Residue replacements in a minibinder against a bacterial COQ10 START domain protein

The target is the coenzyme Q-binding protein COQ10 START domain-containing protein from a BD1-7 clade bacterium: MPLHYIEERTIDAPAETVFDVIADFPNYAEWNPWIERVEGKPEPGADLVVDSVMGNRRPKFRHRMLTADRPYVFHWCDLGWFTLFAKGERKRTIEPVTDIQCVYRVELNVTGSGSGLASLFFGKFMKNGLNGEASGLKTRAEQLHKQA

The starting binder has 76 residues: PSLREQLEPLEREYERRIDALEREGRRRMAREAAESARNGTSADEAFSRIEPIGGEYDRDADRAGREFDEQVARLL

In silico complex, binder last:
Amino acid sequence: MPLHYIEERTIDAPAETVFDVIADFPNYAEWNPWIERVEGKPEPGADLVVDSVMGNRRPKFRHRMLTADRPYVFHWCDLGWFTLFAKGERKRTIEPVTDIQCVYRVELNVTGSGSGLASLFFGKFMKNGLNGEASGLKTRAEQLHKQA
Amino acid sequence: PSLREQLEPLEREYERRIDALEREGRRRMAREAAESARNGTSADEAFSRIEPIGGEYDRDADRAGREFDEQVARLL
């Protein structure tokens, strides 16, 4: 049973500012409630390690960078043993509205034979994390824009 | 023999290795999950028991891929 989570925000900052926050892998903890940092390069084909925050645990998850088309698209998928049960794919899109405003959208799709079990055990965590991430990104990007 | 004819047995062996690793990884992790359920183990503890088994699978699959790439490179 595939799962689909979506968050959308209007962000009062240039699309490039939003993208650059997403691509600033070492500093995710400054705005992202469920990712402490990302190890690797924000370049297509790169293998990434996402240092996640999960209650008292700090699990590491492997990902693959799919698209990094500044400022429009930032897209990665899960790698590693967990994908034998459930594979997640997160696509972020940034649509410029003006030079200082954009619409940010993030979609998380989870597929695989164990996706129903993943939803049962981790569904609230994924939904809350995605929501907090989108809000944190908005706040961070708008803060940076005001300080420019 | 053509390049394709030389590659085909390497690809079949690689696919067999990957299939076997996936089956064993799924089996071992499912067994651990079932034991955790029987024992009433917390989700955190269950994850801690399964994660190293998953790590073994990841390392073995990476090794199989590297060895396959090396075999292909020797043909070229």

The site is a largely hydrophobic patch around the target's helical residues W81, L84 and F85, bordered by P59, F61 and two arginines, R57 and R62. From the binder's first helix, E22 and R26 lie against L84, and M29 against W81 and F85. Its second helix surrounds W81 with F47, I50, E51, Y57 and D58 and makes polar contacts with both arginines. Every structure and binding effect here is a computer prediction, not a measurement. Replacements are always in the binder, and each candidate is built on and compared with the current lead, initially the starting design.

The candidate S48D+D58E+D62R leaves the modelled interaction about the same. D48 turns a hydrogen bond with target R57 into a salt bridge, while positions 58 and 62 both give up their salt bridges to target R62. Either gains and losses cancel or these charge pairs matter little. The lead stays.

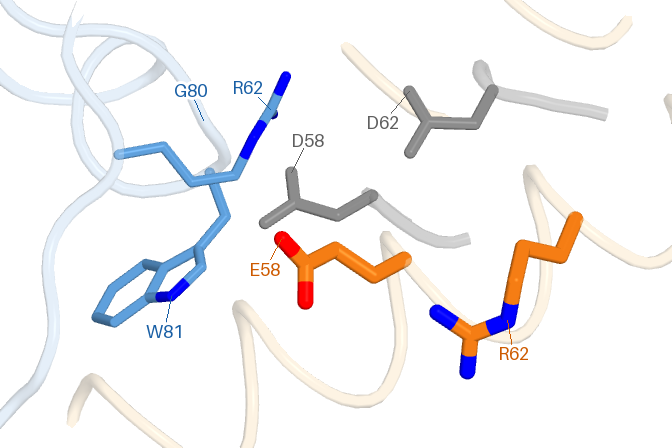
D58E and D62R beside target R62, G80 and W81, with old side chains in gray, new ones in orange and target residues in blue. These views use one predicted model apiece and draw its polar contacts as dashes; some don't hold up in repeat predictions, and the text doesn't count them.

R26T+S48D+Y57L is expected to hurt badly, and no reliable pose emerges. In the lead, R26 hydrogen-bonds to the backbone of target L84, and Y57 covers target W81 and L84. Shorter side chains may not reach these partners, though no one replacement can be blamed.

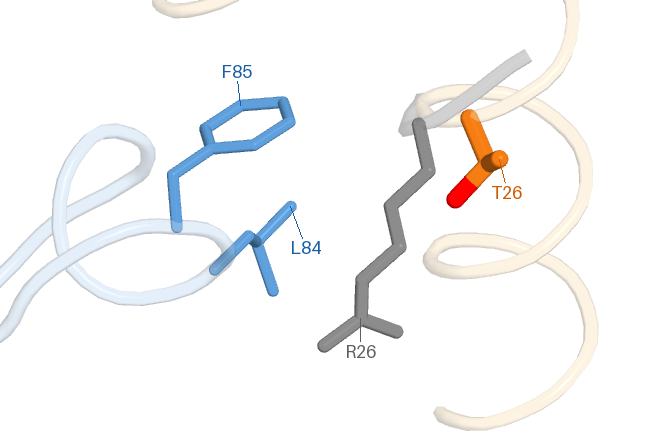
R26T near target L84 and F85, with the variant laid onto the earlier design's pose.

With R26I+D58E, the modelled interaction gets weaker. I26 still touches target L84, but its hydrocarbon side chain cannot donate the hydrogen bond. E58 keeps its hold on target G80 and W81 and loses the salt bridge to R62. Either loss could contribute.

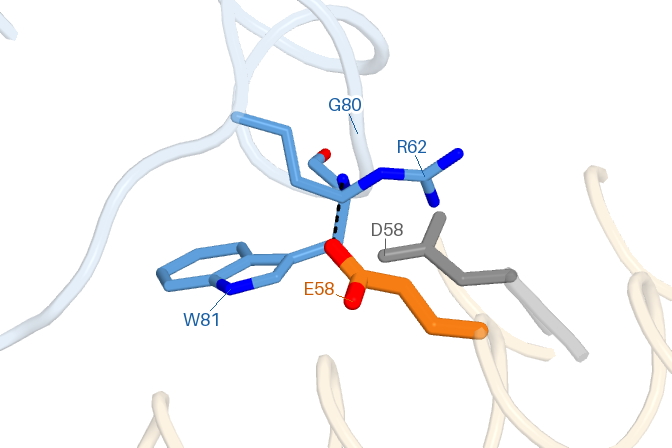
D58E with target R62, G80 and W81.

R26Q+E51N+D62E makes the modelled interaction much weaker, and the binder's placement becomes uncertain. The replacements alter residues that met target L84, W81 and R62, respectively. Without a trustworthy structure, their effects cannot be separated.

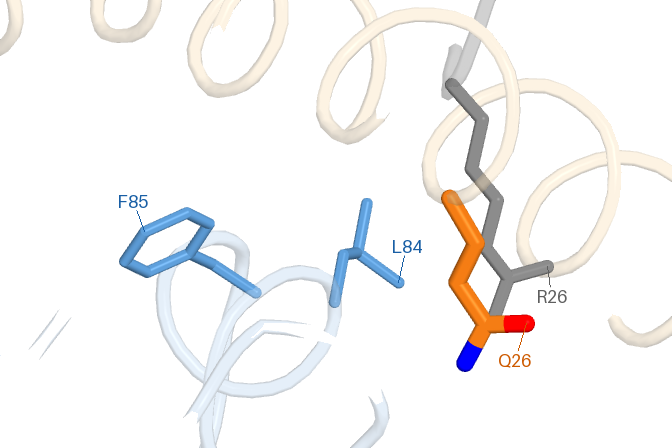
R26Q near target L84 and F85.

S48E alone is expected to make little difference. A salt bridge replaces serine's hydrogen bond to target R57, and binder F47 now touches that arginine too. A charge pair at the edge of a site may barely repay the cost of shedding water. The starting design remains the lead.

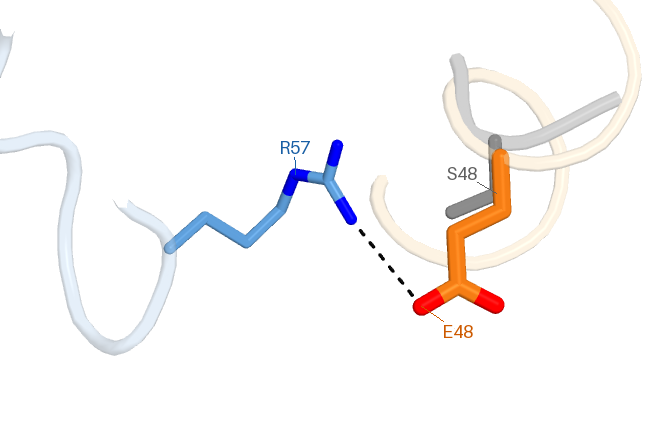
S48E and target R57.

For E22Y+D44L, the modelled interaction gets far weaker and the model settles on no dependable arrangement. E22 lay against target L84, while D44 only grazed target R57. Both replacements trade an acid for a larger, more hydrophobic group, but those modest contacts do not explain so large a drop.

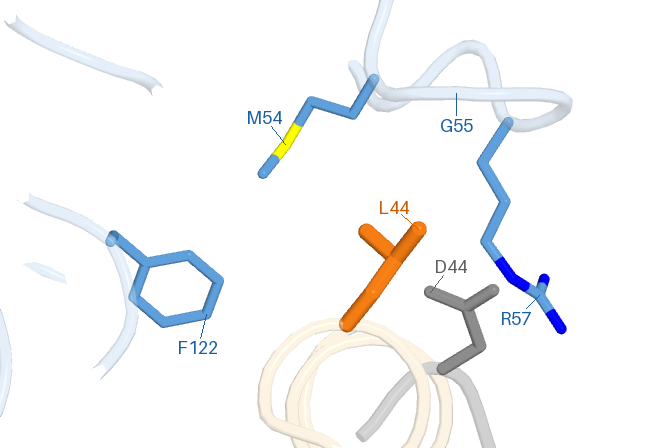
D44L near target M54, G55, R57 and F122.

M29L+I50M is expected to help. L29 keeps target W81 and exchanges F85 for L84. M50 reaches beyond W81 to target F82 and F85, plausibly because methionine is long and flexible enough to thread between rings. Binder A33, S36 and A43 also pick up target F85, F121 and F122, respectively. Broader hydrophobic contact seems to outweigh the loss of R26's hydrogen bond, and the pair is carried forward as the current lead.

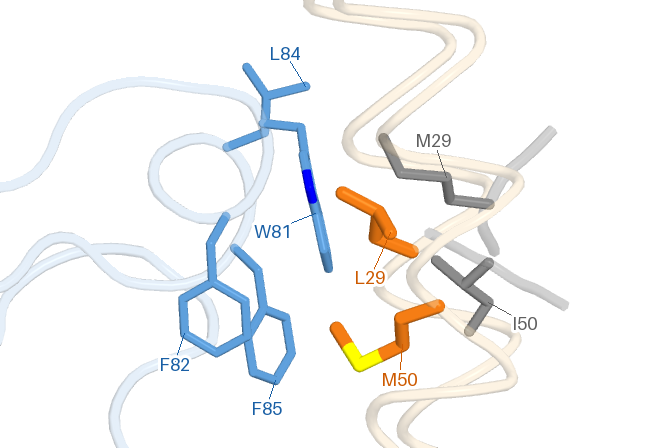
M29L and M50's replacement of isoleucine (I50M) among target W81, F82, L84 and F85.

The modelled interaction gets much weaker with E22M+S36Y+M50W. M22 and Y36 keep their partners, target L84 and F121. W50 gains target F122 but loses F82, while binder L29 comes off W81 and A33 off F85. The bulky new rings may prop the surfaces apart.

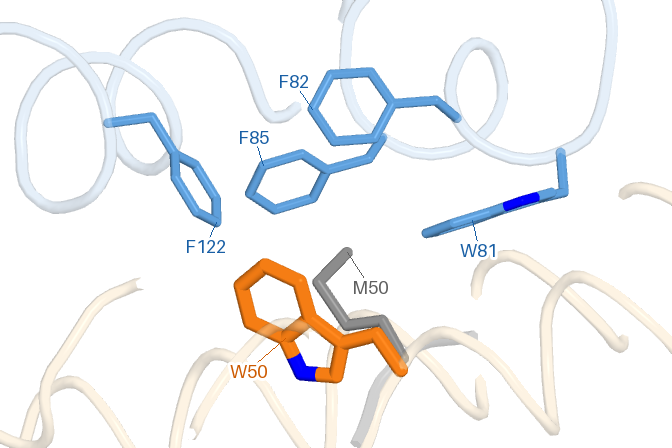
M50W among target W81, F82, F85 and F122.

A33G+A43E+E51R is expected to hurt. The pose shifts, G33 leaves target F85, and E43 fails to keep alanine's contact with target F122. R51 forfeits the salt bridge that E51 makes with target R57 in the current lead, and hardly reaches W81. A charge beside a phenyl ring and a positive residue near an arginine are both plausible liabilities.

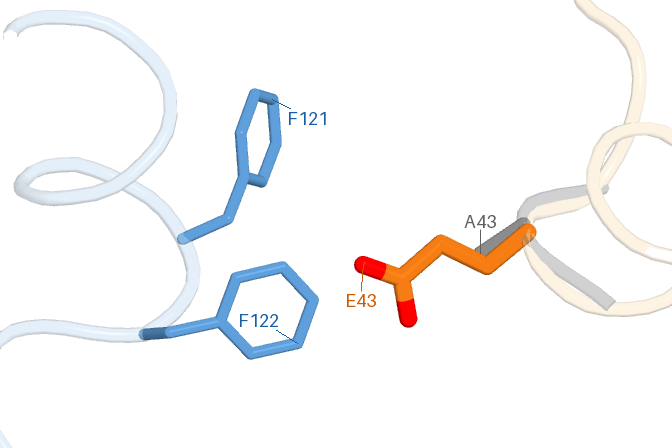
A43E near target F121 and F122, with the old binder laid onto the new pose.

R26L+M50F also weakens the modelled interaction. L26 only brushes target L84. F50 adds target F121 and F122 but, like tryptophan, misses F82, and binder E51 slips off W81. Touching more rings is apparently not enough, although the change at 26 could equally be responsible.

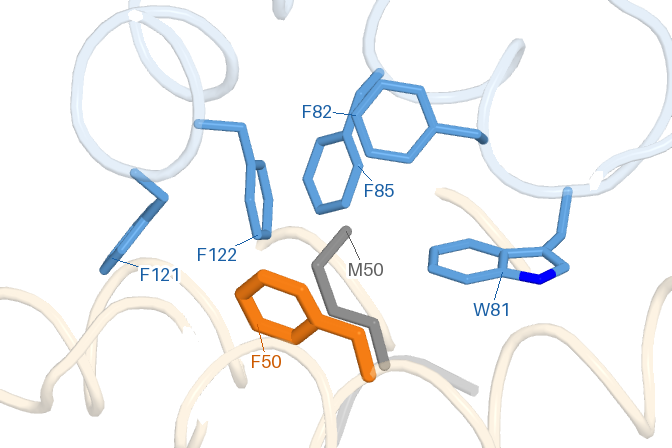
M50F among target W81, F82, F85, F121 and F122.

With A46L, the modelled interaction gets stronger. Alanine touched only target F121, whereas leucine spans F121 and F122, probably filling spare room beside the two rings. Binder A43 now meets F121 as well, and D44 trades contact with target M54 for a salt bridge to R57. This candidate becomes the current lead.

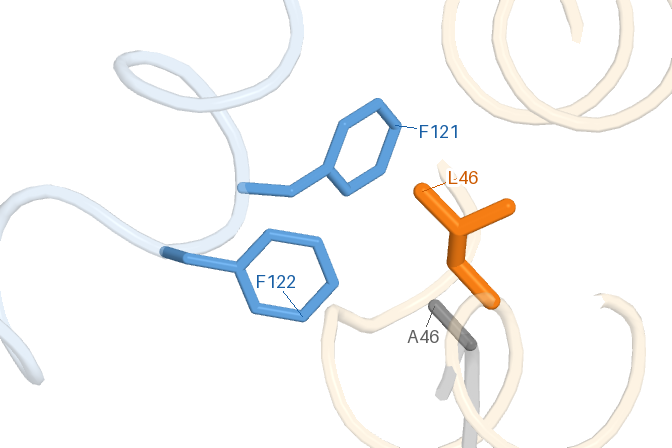
A46L against target F121 and F122.

A37G is expected to hurt. Removing the methyl group nearly abolishes this position's contact with target F121, and binder A43 loses that ring too. Glycine may also loosen the helix. Renewed salt bridges from D58 and D62 to target R62 do not compensate.

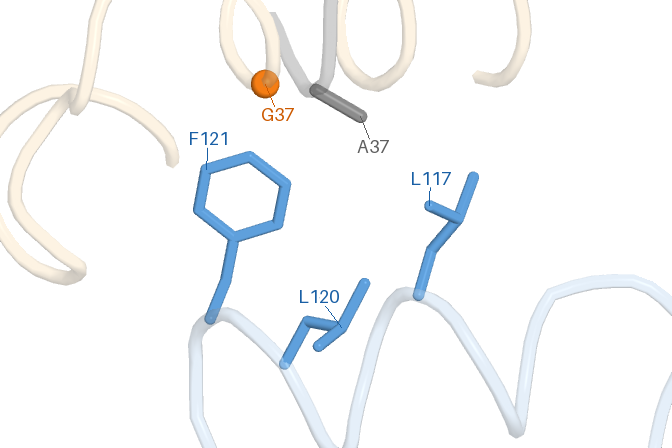
A37G near target L117, L120 and F121.

Under E22L+A33I+L46I, the modelled interaction weakens sharply. L22 stays on target L84, but I33 keeps F85 without L117, and I46 keeps F121 without F122. Binder S36 and A43 lose F121, and R26 loses L84. Isoleucine branches close to the backbone, which may fit poorly where the helices approach the target closely.

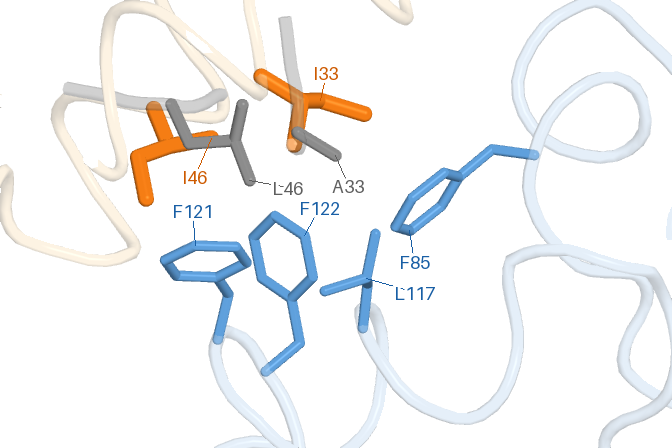
A33I and L46I with target F85, L117, F121 and F122.

A33G by itself leaves the modelled interaction essentially unchanged. Alanine's contacts with target F85 and L117 fade to a light touch, while binder M50 picks up target F82. This methyl group seems dispensable here, which hints that the earlier A33G+A43E+E51R suffered from its other replacements. The lead keeps alanine.

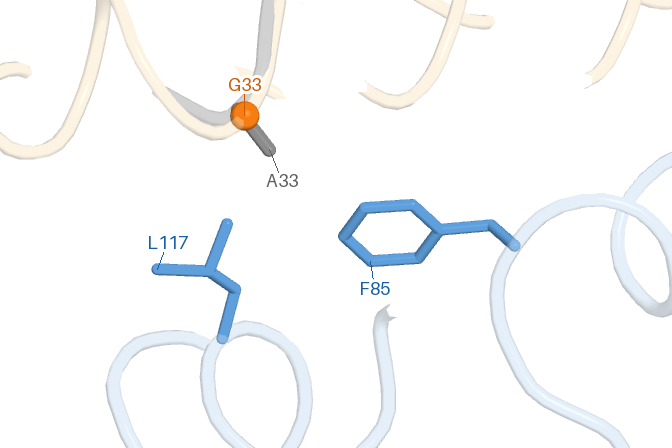
A33G near target F85 and L117.

A37G+L46M is expected to hurt considerably. M46 still reaches target F121 and F122, but G37 has no lasting contact, binder S36 loses F121, and A33 loses F85. The drop exceeds that of A37G alone, suggesting that methionine supports this region less well than leucine.

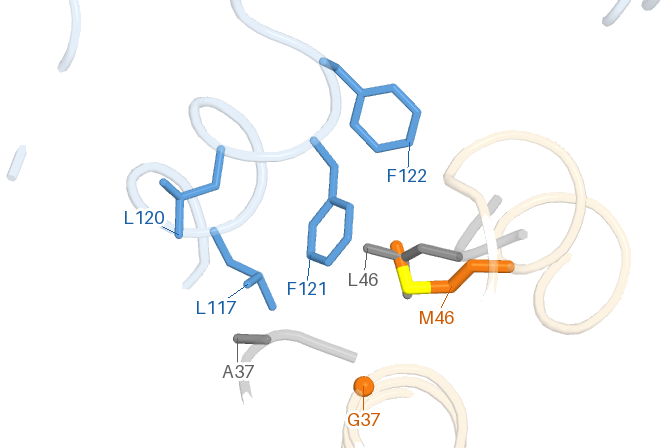
L46M and A37G with target L117, L120, F121 and F122.

E51D+Y57G makes the modelled interaction far weaker, leaving no credible bound structure. Glycine removes the ring that covered target W81 and L84 and puts a flexible residue into a helix. Aspartate may also be too short for E51's salt bridge to target R57.

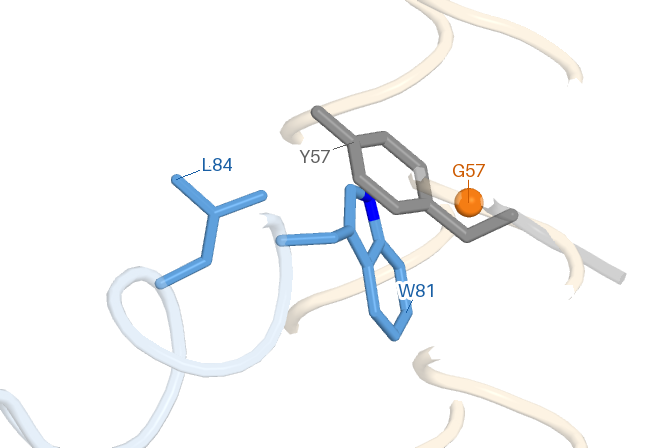
Y57G near target W81 and L84.

L29F+D58Y is expected to do serious harm, and the binder again cannot be placed with confidence. In the current lead, L29 nestles among target W81, L84 and F85, and D58 rests on W81. Adding rings at both positions may overcrowd the tryptophan.

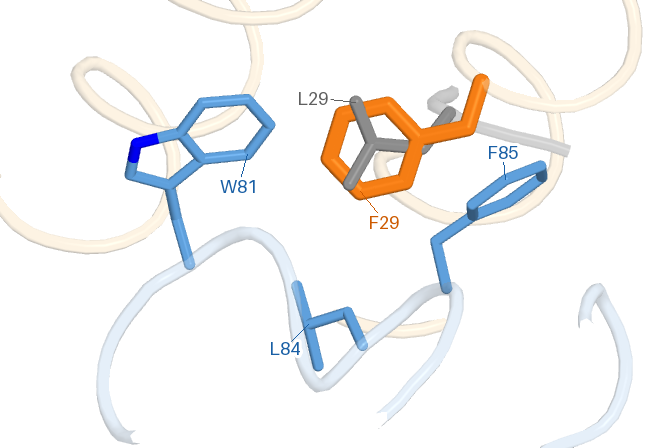
L29F near target W81, L84 and F85.

S36A+T41S+D58E strengthens the modelled interaction. A36 keeps target F121 with a nonpolar, helix-favoring side chain, and S41, in the binder's loop, skims that ring as threonine did. E58 adds a hydrogen bond to the backbone of target W81, and binder E51 regains contact with its ring. D58E appeared earlier in an unchanged candidate and a weaker one, so it cannot take the credit alone. All three replacements are carried forward.

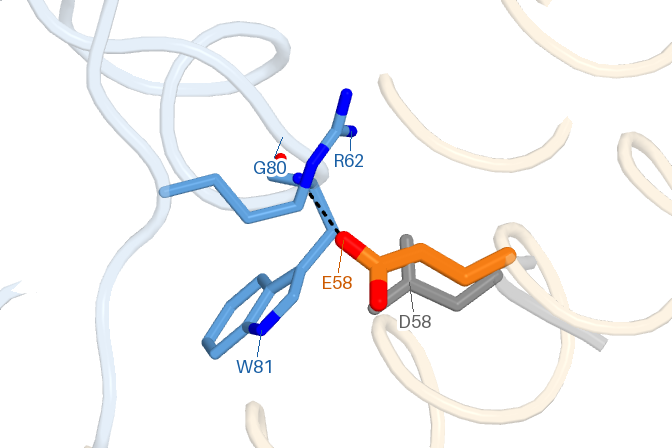
D58E beside target R62, G80 and W81.

The best design overall combines M29L+S36A+T41S+A46L+I50M+D58E. It has a confidently modelled interface and is predicted to bind far better than the start: PSLREQLEPLEREYERRIDALEREGRRRLAREAAEAARNGSSADELFSRMEPIGGEYERDADRAGREFDEQVARLL

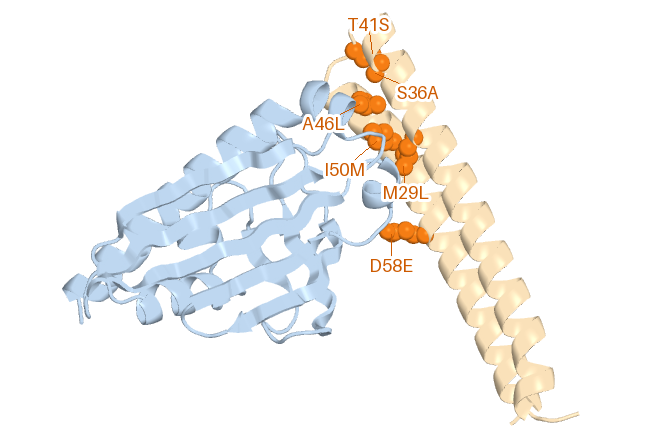
The whole final complex, with the target in pale blue, the binder in pale orange and side chains that differ from the start as orange spheres.

The predictions favor a binder that covers two neighboring hydrophobic clusters on this target. Around target W81, F82, L84 and F85, they favor leucine at 29 together with flexible methionine at 50, supported by F47, Y57 and the long side chains of E22 and R26. F47 reaches widely across the site but is never varied. At target F121 and F122, they favor leucine at 46, the clearest single gain, surrounded by small alanines at 36, 37 and 43. Position 33 accepts alanine or glycine.

At the rim, the best design places acids at 44 and 51 against target R57, and glutamate at 58 against the W81 backbone. Another acid at 48 brings no predicted gain, and salt bridges to target R62 appear dispensable. The predictions argue against glycine at 37. Less certainly, because these replacements come in groups, they also disfavor aromatic rings at 29, 36, 50 or 58, isoleucine at 33 or 46, methionine at 46, a charge at 43, a positive charge at 51, and shortening R26 or Y57.